A binder for this site on a DUF5655 domain-containing protein from Oscillospiraceae faced a mixed surface. Strands bearing aromatic and small polar side chains lay beside loops rich in proline and arginine. The chemical problem was to cover the nonpolar patches closely while giving partners to any polar groups buried along the way.

Target sequence: MTAQVLEFLGGNPGRTALFEAMERVISELGDCELSVAKTQISWGNPFKFAFLSNPPRSLVRQGRAEDCLLLSFGLDHREEHPRIAAAANPYPDRWTHHVVLAEPGDIDETVKNWLECGYIFAKLKKRRR

Starting nanobody, numbered sequentially along the chain: QVQLVESGGALVQPGGSLRLSCAASGFRISTGGMRWYRQAPGKEREWVAGMDFIIDEASYEDSVKGRFTISRDDARNTVYLQMNSLKPEDTAVYYCNVRGRRDYWGQGTQVTVSS

Folding the sequences together gives this model.
């Protein structure tokens, strides 16, 4: 775990456990590169397919927002599911979905399937200039 | 129920600047995203820029990168498009768009870049 990742997690044990659970799932998908920015962590190969960030308080239904992470991932369609707190379509043909993670068990088979679909979608993506 | 109203279009000289506004009602922009499109006479409507306001991530069509910037005012429920270094090829009707179960469009605002 790099110093930038540790700084993002802020020494919070819950957020650290979420990141470690995510890293295990991501490592099983295939080759990808982790990038760390001030307000988010992302994975890509070569296009970014998953992000961890701080959830807006309005999306956190129970518990403390500062103990949670927001998972964001892109699909080629809008997914309908109760776990999806918000979705947006800022790019043509790509929907970004947002899921609040409060504990490692939230990274279940549903989330793993979405991450796999997002990984495949991003890996096959072509952008015309 | 969902309504989008663009404003700020004008006639400007090449190299000039404009700021477009998109006032939204019927939903909160902070819970999703918004896109800007433009349509020149005789051409198809084309995507210009978009932003996911949950994670503050914006993207831009290659020809406007570095010149156009999306911003927002959550209190006014309004999205802006700052357009700098304008060129004649930027002449178009500009639309804001929200994509939910269906697309919602504003009426458009005319931008004309001419000597």
């Amino acid at each position: 775990m790099t110093a930038q990742v540790l700084e993002f997690l802020g020494g919070n044990p819950g957020r650290t456990a979420l990141f470690e659970a995510m890293e295990r799932v991501i490592s099983e998908l295939g080759d990808c590169e982790l990038s760390v920015a001030k307000t988010q962590i992302s994975w890509g190969n070569p296009f970014k397919f998953a992000f961890l960030s701080n959830p807006p308080r309005s999306l956190v239904r129970q518990g403390r927002a500062e103990d949670c992470l927001l998972l964001s991932f892109g699909l080629d369609h809008r997914e309908e599911h109760p776990r999806i707190a918000a979705a947006a379509n800022p790019y043509p043909d790509r929907w970004t979905h947002h899921v609040v993670l409060a504990e490692p068990g939230d990274i279940d088979e549903t989330v793993k399937n979405w991450l796999e679909c997002g990984y495949i979608f991003a890996k096959l993506k072509k952008r015309r200039r | 129920q969902v309504q989008l109203v663009e404003s700020g279009g004008a006639l400007v000289q090449p190299g000039g600047s404009l700021r477009l506004s998109c006032a939204a009602s019927g939903f909160r922009i902070s819970t999703g995203g918004m896109r800007w499109y433009r349509q020149a006479p005789g051409k198809e409507r084309e995507w210009v820029a978009g932003m996911d306001f949950i994670i503050d991530e914006a993207s831009y069509e290659d020809s406007v990168k570095g010149r156009f910037t999306i911003s927002r005012d959550d209190a006014r429920n309004t999205v802006y498009l700052q357009m700098n270094s304008l060129k004649p090829e930027d002449t178009a009707v500009y639309y804001c768009n929200v994509r939910g179960r269906r697309d919602y469009w504003g009426q458009g605002t005319q931008v004309t870049v001419s000597s």

At the outset, the binder's R35 and W47 met the target's N89–P92 loop, while its CDR2 lay across the strands near the target's F51 and H98. A script chose the swaps, and each variant was compared with the incumbent, the best design so far. All structures and binding changes here came from computation, and none was measured.

## Trial 1: D52E

The binder's D52, in CDR2, touched the target's A88 and hydrogen-bonded to H98. Predicted engagement of the target by the D52E variant intensified, making it the incumbent. E52 kept the hydrogen bond and rested against the target's P90 and T96, while the binder's E57 gained a salt bridge to the target's R94. The extra methylene probably improved reach without sacrificing the carboxylate.

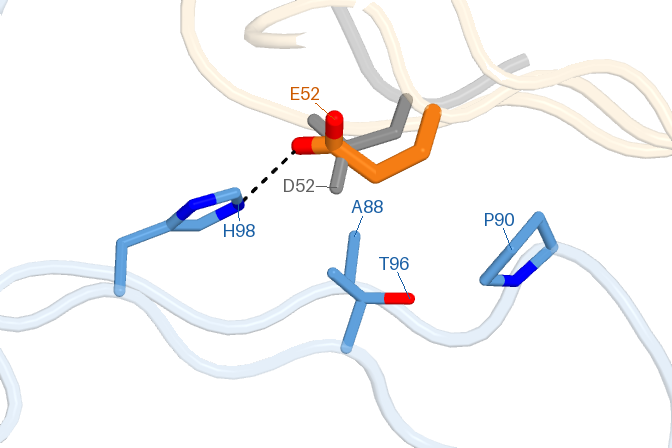
D52E near the target's A88, P90, T96 and H98, with the old side chain gray, the new one orange and target residues blue. Each close-up shows one of several predicted models, with close polar atoms joined by dashes; a bond that most other predictions lack is treated as absent in the text.

## Trial 2: G50R

The binder's G50, in CDR2, only grazed the target's P90. With G50R, binding was expected to fall far below the incumbent's, and the swap was dropped. No reliable pose emerged. A long, charged side chain plausibly found too little room against the target's loop.

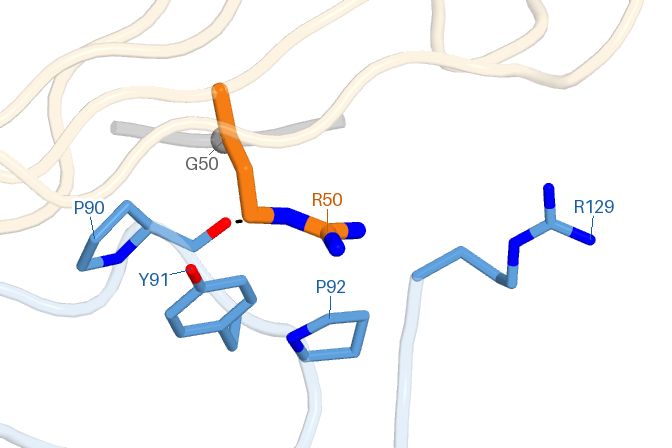
G50R with the target's P90, Y91, P92 and R129.

## Trial 3: R35S+I55E

The binder's R35, in CDR1, hydrogen-bonded to the target's N89 and lay against P90, while its I55, in CDR2, contacted the target's F51 and S72. Introducing R35S+I55E decreased predicted affinity, so neither was kept. S35 bonded to P90's backbone but lost N89, E55 kept the same neighbors, and the E57 salt bridge disappeared. Either shortening the arginine or placing charge beside an aromatic ring could have been responsible.

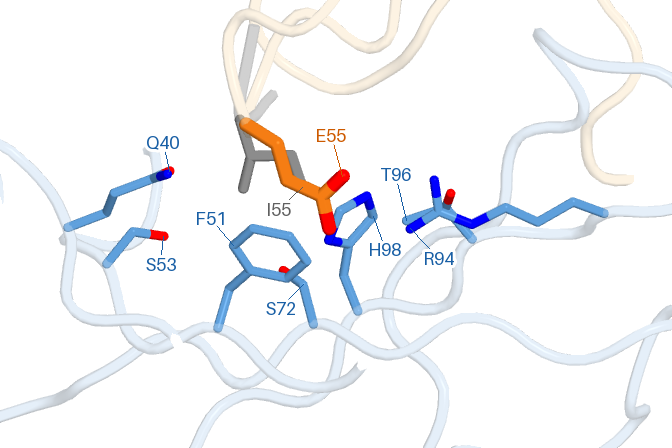
I55E among target residues including F51, S72 and H98.

## Trial 4: G33A

The binder's G33, in CDR1, lightly brushed the target's A88. Modelled engagement strengthened with G33A, which was carried forward. The new methyl settled against the target's P90, although the binder's R35 lost its bond to N89's backbone. The methyl probably filled a small gap beside the proline ring.

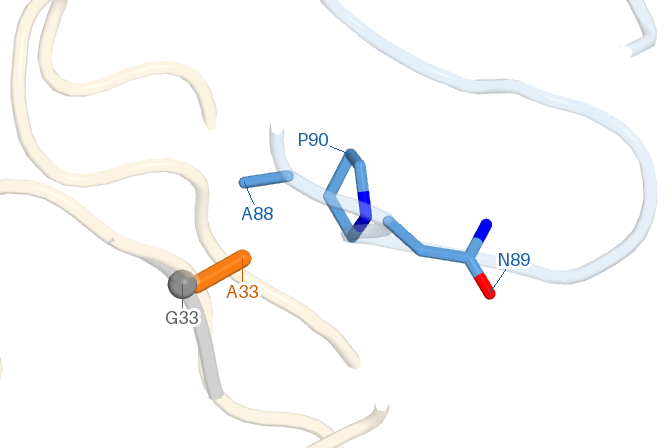
G33A beside the target's A88, N89 and P90.

## Trial 5: G100I+R101K

Neither G100 nor R101, in the binder's CDR3, held a steady target contact. With G100I+R101K, binding was expected to stay about level, and the incumbent remained. I100 merely skimmed the target's R78, and K101 found no lasting partner. Hydrocarbon apparently offered little at this charged edge.

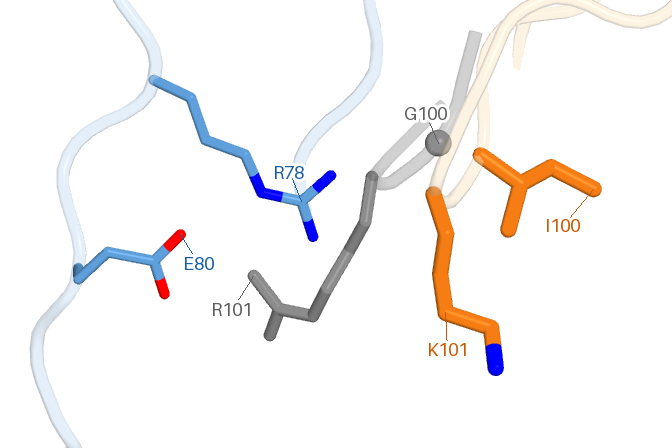
G100I+R101K near the target's R78 and E80.

## Trial 6: G32F

The binder's G32, in CDR1, made glancing contact with the target's A88. Introducing G32F left predicted affinity about the same, and it was not retained. F32 hardly touched A88 either, suggesting that the ring found no pocket. Elsewhere, the binder's E52 exchanged the target's H98 for T96 as its hydrogen-bond partner, and the E57 salt bridge lapsed.

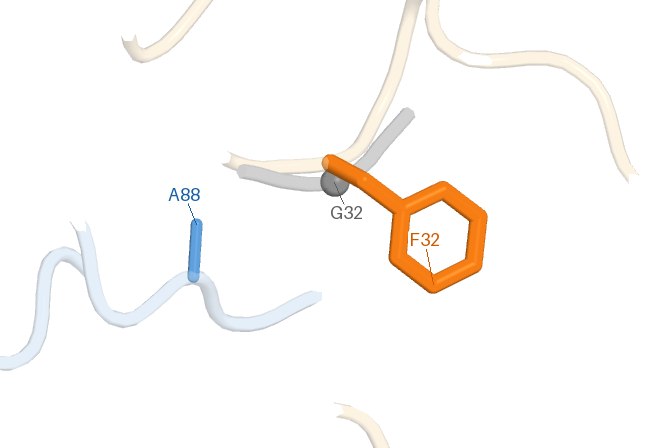
G32F beside the target's A88.

## Trial 7: R35D+I54L

The binder's R35 bonded to the target's N89, and its I54, in CDR2, leaned on the target's P56 and H98. Predicted engagement by the R35D+I54L variant waned sharply, and both swaps were discarded. The complex could not be modelled with confidence. Shortening and reversing the charge at 35 seemed the harsher change, but leucine's different branching was not tested alone.

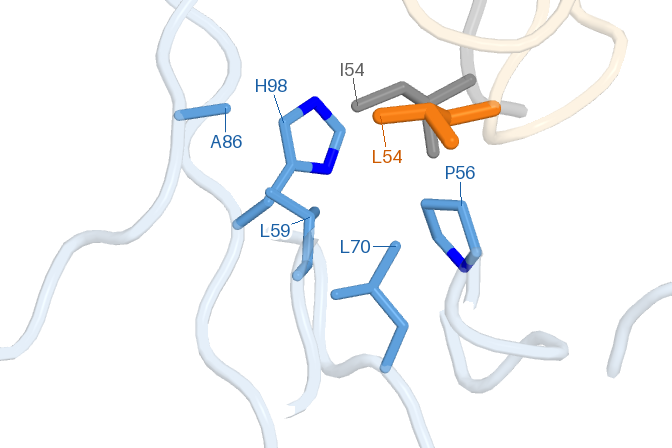
I54L with the target's P56, L59, L70, A86 and H98.

## Trial 8: S59A

The binder's S59, in CDR2, rested on the target's Y91. Binding of the S59A variant was expected to roughly match the incumbent's, so serine stayed. A59 preserved the contact, implying that the serine hydroxyl had contributed little.

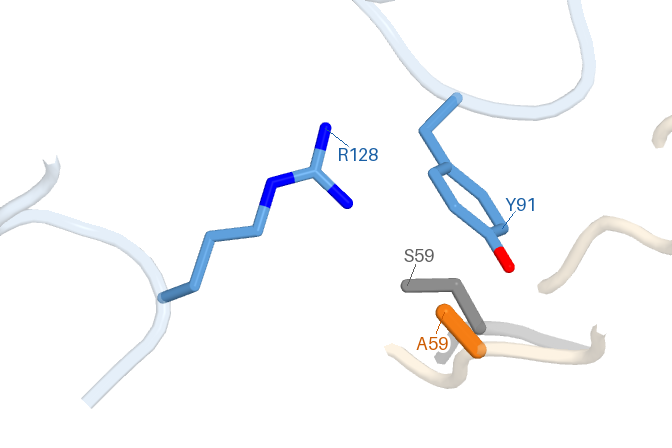
S59A near the target's Y91 and R128.

## Trial 9: E57S

The binder's E57, in CDR2, formed a salt bridge with the target's R94. Introducing E57S lowered computed affinity, and it was rejected. S57 had no steady contact, and the binder's I55 and S59 lost their hold on the target's F51 and Y91, respectively. Since trial 6 had shed the bridge without net cost, lost side-chain length may have mattered more than lost charge.

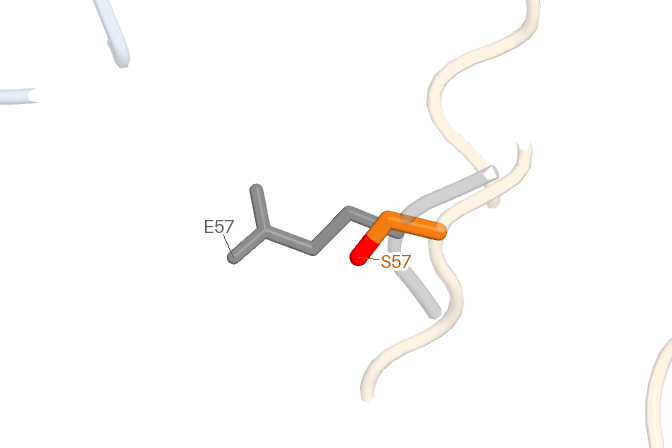
E57S, with the old binder laid onto the new pose and no target residue close enough to be drawn.

## Trial 10: G32M+G50V

The binder's G32 and G50 scarcely touched the target's A88 and P90, respectively. Predicted engagement persisted essentially unchanged with G32M+G50V, and the incumbent stood. M32 remained peripheral, while V50 pressed against the target's P90 and Y91. The pose shifted, costing the binder's R35 its bond to N89 and W47 its contacts with Y91 and P92. Valine seemed to fit only by trading away existing interactions.

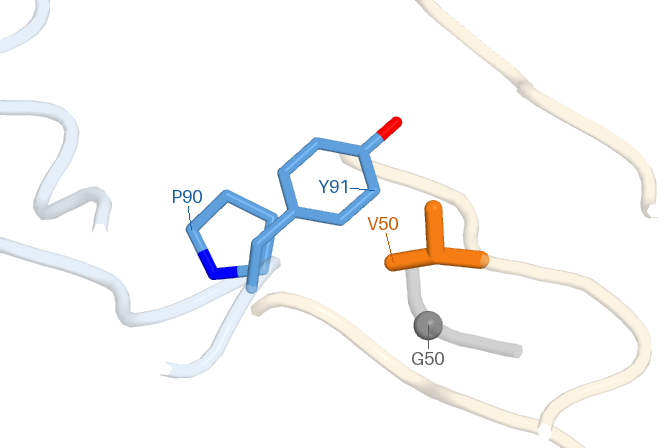
G50V beside the target's P90 and Y91.

## Trial 11: A33I

The binder's A33 sat against the target's P90. With A33I, binding was expected to drop steeply, so alanine was retained. I33 reached the target's A88 as well as P90, but the pose moved, and the binder's R35 and E52 lost their bonds to the target's N89 and H98. A gap that suited a methyl was probably too tight for a branched side chain.

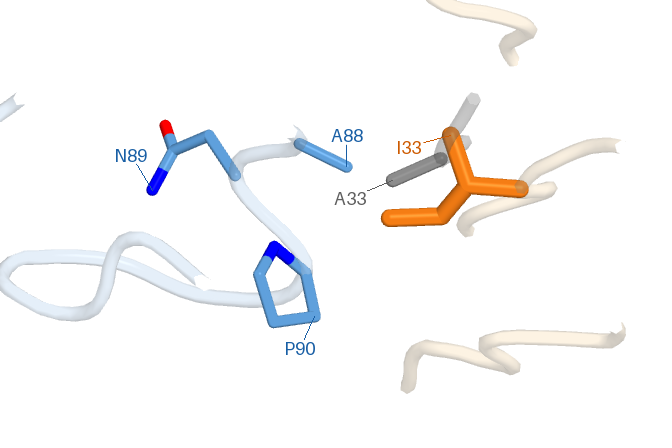
A33I with the target's A88, N89 and P90.

## Trial 12: M34L+G100D

The binder's M34, in CDR1, just brushed the target's P90, and its G100 had no steady partner. Introducing M34L+G100D raised predicted affinity, and both were carried forward. L34 made no lasting target contact, whereas D100 engaged the target's R78 through a salt bridge and a backbone hydrogen bond. The binder's E52 also switched from the target's H98 to T96. Charge pairing offered a plausible explanation, though an indirect contribution from L34 could not be excluded.

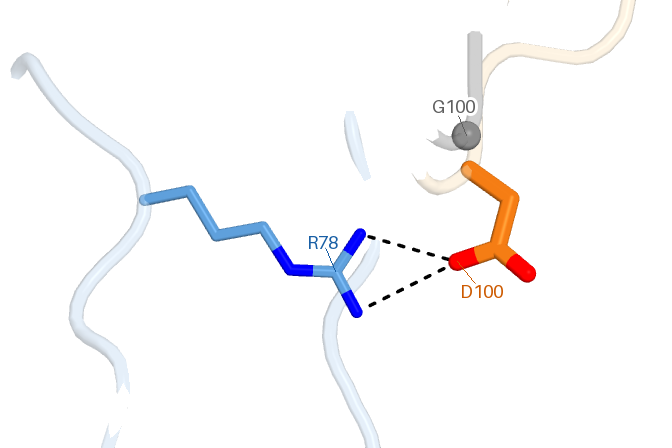
G100D beside the target's R78.

## Trial 13: R35L

The binder's R35 still hydrogen-bonded to the target's N89 and lay along N89 and P90. Modelled engagement weakened with R35L, which was set aside. L35 contacted the target's P90 and Y91 but could not bond to N89, and the binder's W47 lost its bond to P90's backbone. This isolated swap suggested that nonpolar contact could not replace arginine's reach and hydrogen-bond donors.

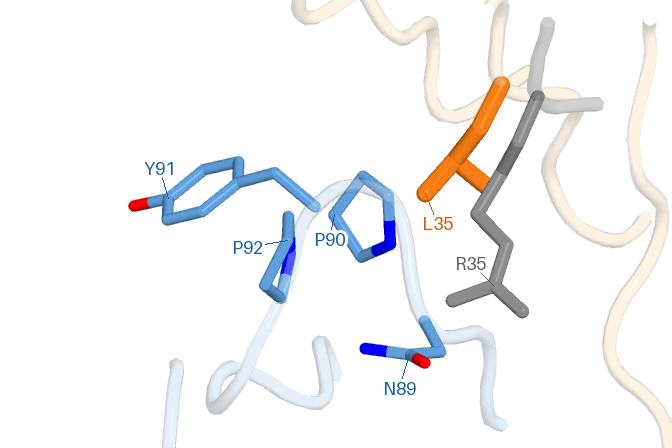
R35L against the target's N89–P92 loop.

## Trial 14: E57L+S59Y

The binder's E57 now paired with the target's K48 and touched F51, while its S59 rested on the target's Y91. With E57L+S59Y, binding was expected to increase, and the pair joined the incumbent. L57 lay against the target's F51 and R129. Y59 contacted the target's P90, Y91, R128 and R129 and hydrogen-bonded to R94. The binder's framework residues Y60 and K65 also gained bonds to the backbone of the target's R128 and R127, respectively. The larger nonpolar and aromatic surfaces probably helped secure this arginine-rich tail, though neither swap was tested alone.

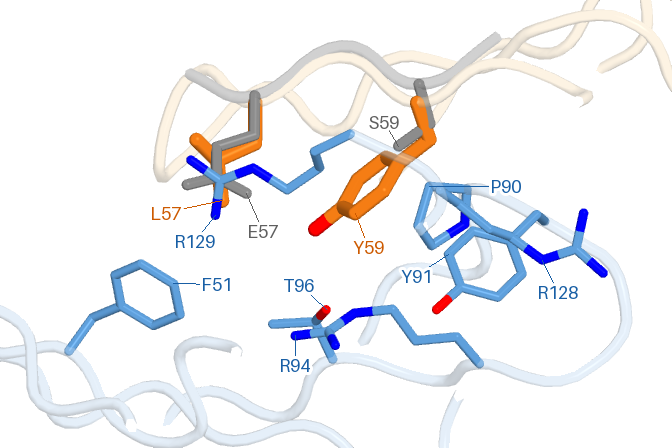
E57L+S59Y among target residues including F51, Y91, R94, R128 and R129.

## Trial 15: G50Y+E52D

The binder's G50 lay just within reach of the target's P90, while its E52 touched P90, bonded to T96 and formed a salt bridge with R94. Introducing G50Y+E52D greatly reduced predicted affinity, and neither was adopted. No dependable pose was found. Crowding at 50 and shortened reach at 52 both fitted earlier trials, but their shares could not be separated.

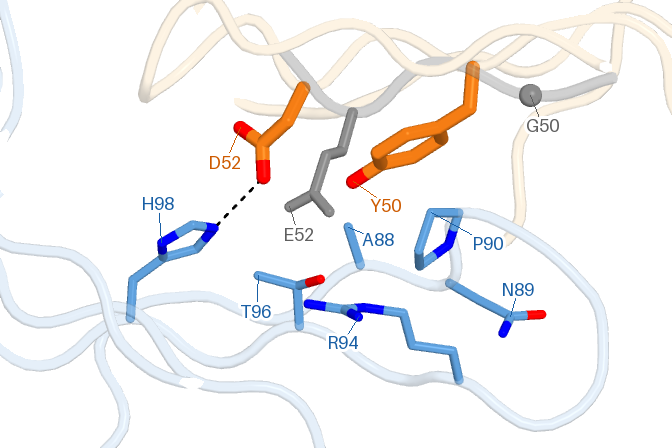
G50Y+E52D near target residues including P90, R94, T96 and H98.

## Trial 16: R35E+E52S

The binder's R35 held the target's N89, and its E52 held the target's R94 and T96. Predicted engagement by the R35E+E52S variant fell markedly, leaving the incumbent in place. Its placement on the target was uncertain. Reversing one charge and removing the other presumably disrupted both polar anchors.

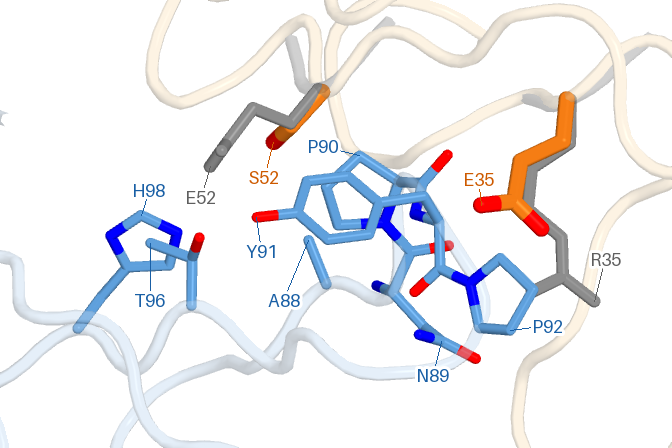
R35E+E52S laid onto the earlier design's pose, near target residues including N89, P90, T96 and H98.

## What the target favored

The best design came from trial 14 and carried G33A+M34L+D52E+E57L+S59Y+G100D. Its interface was modelled with confidence, and its predicted binding was far stronger than the starting nanobody's.

Final sequence: QVQLVESGGALVQPGGSLRLSCAASGFRISTGALRWYRQAPGKEREWVAGMEFIIDLAYYEDSVKGRFTISRDDARNTVYLQMNSLKPEDTAVYYCNVRDRRDYWGQGTQVTVSS

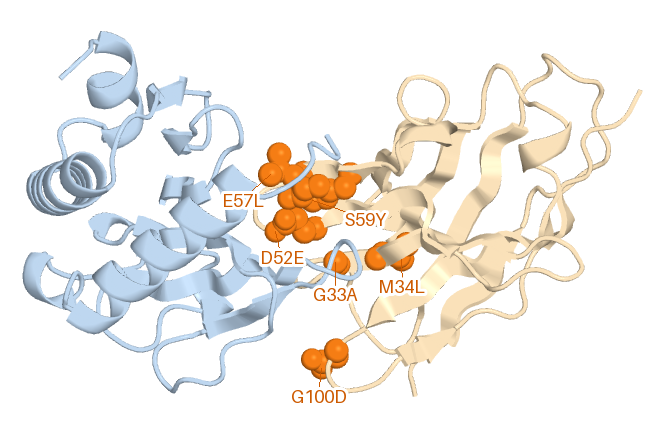
The final complex, with the target pale blue, the binder pale orange and side chains that differ from the start as orange spheres.

The predictions favored a close fit around the target's N89–P92 loop: alanine at binder position 33, arginine at 35 to bond with N89, and the original W47 against Y91 and P92. At 52 they favored glutamate, long enough to reach the target's R94 and T96, with the binder's I54 and I55 covering the target's H98 and F51. Leucine at 57 with tyrosine at 59 extended the interface to the target's tail. Aspartate at 100, adopted alongside L34, suited the target's R78, although only its backbone bond remained in the final model.

Added bulk at binder position 32 brought no predicted gain. The predictions argued against a large branched side chain at 33, arginine or tyrosine at 50, trimming 57 to serine, shortening E52 and replacing R35.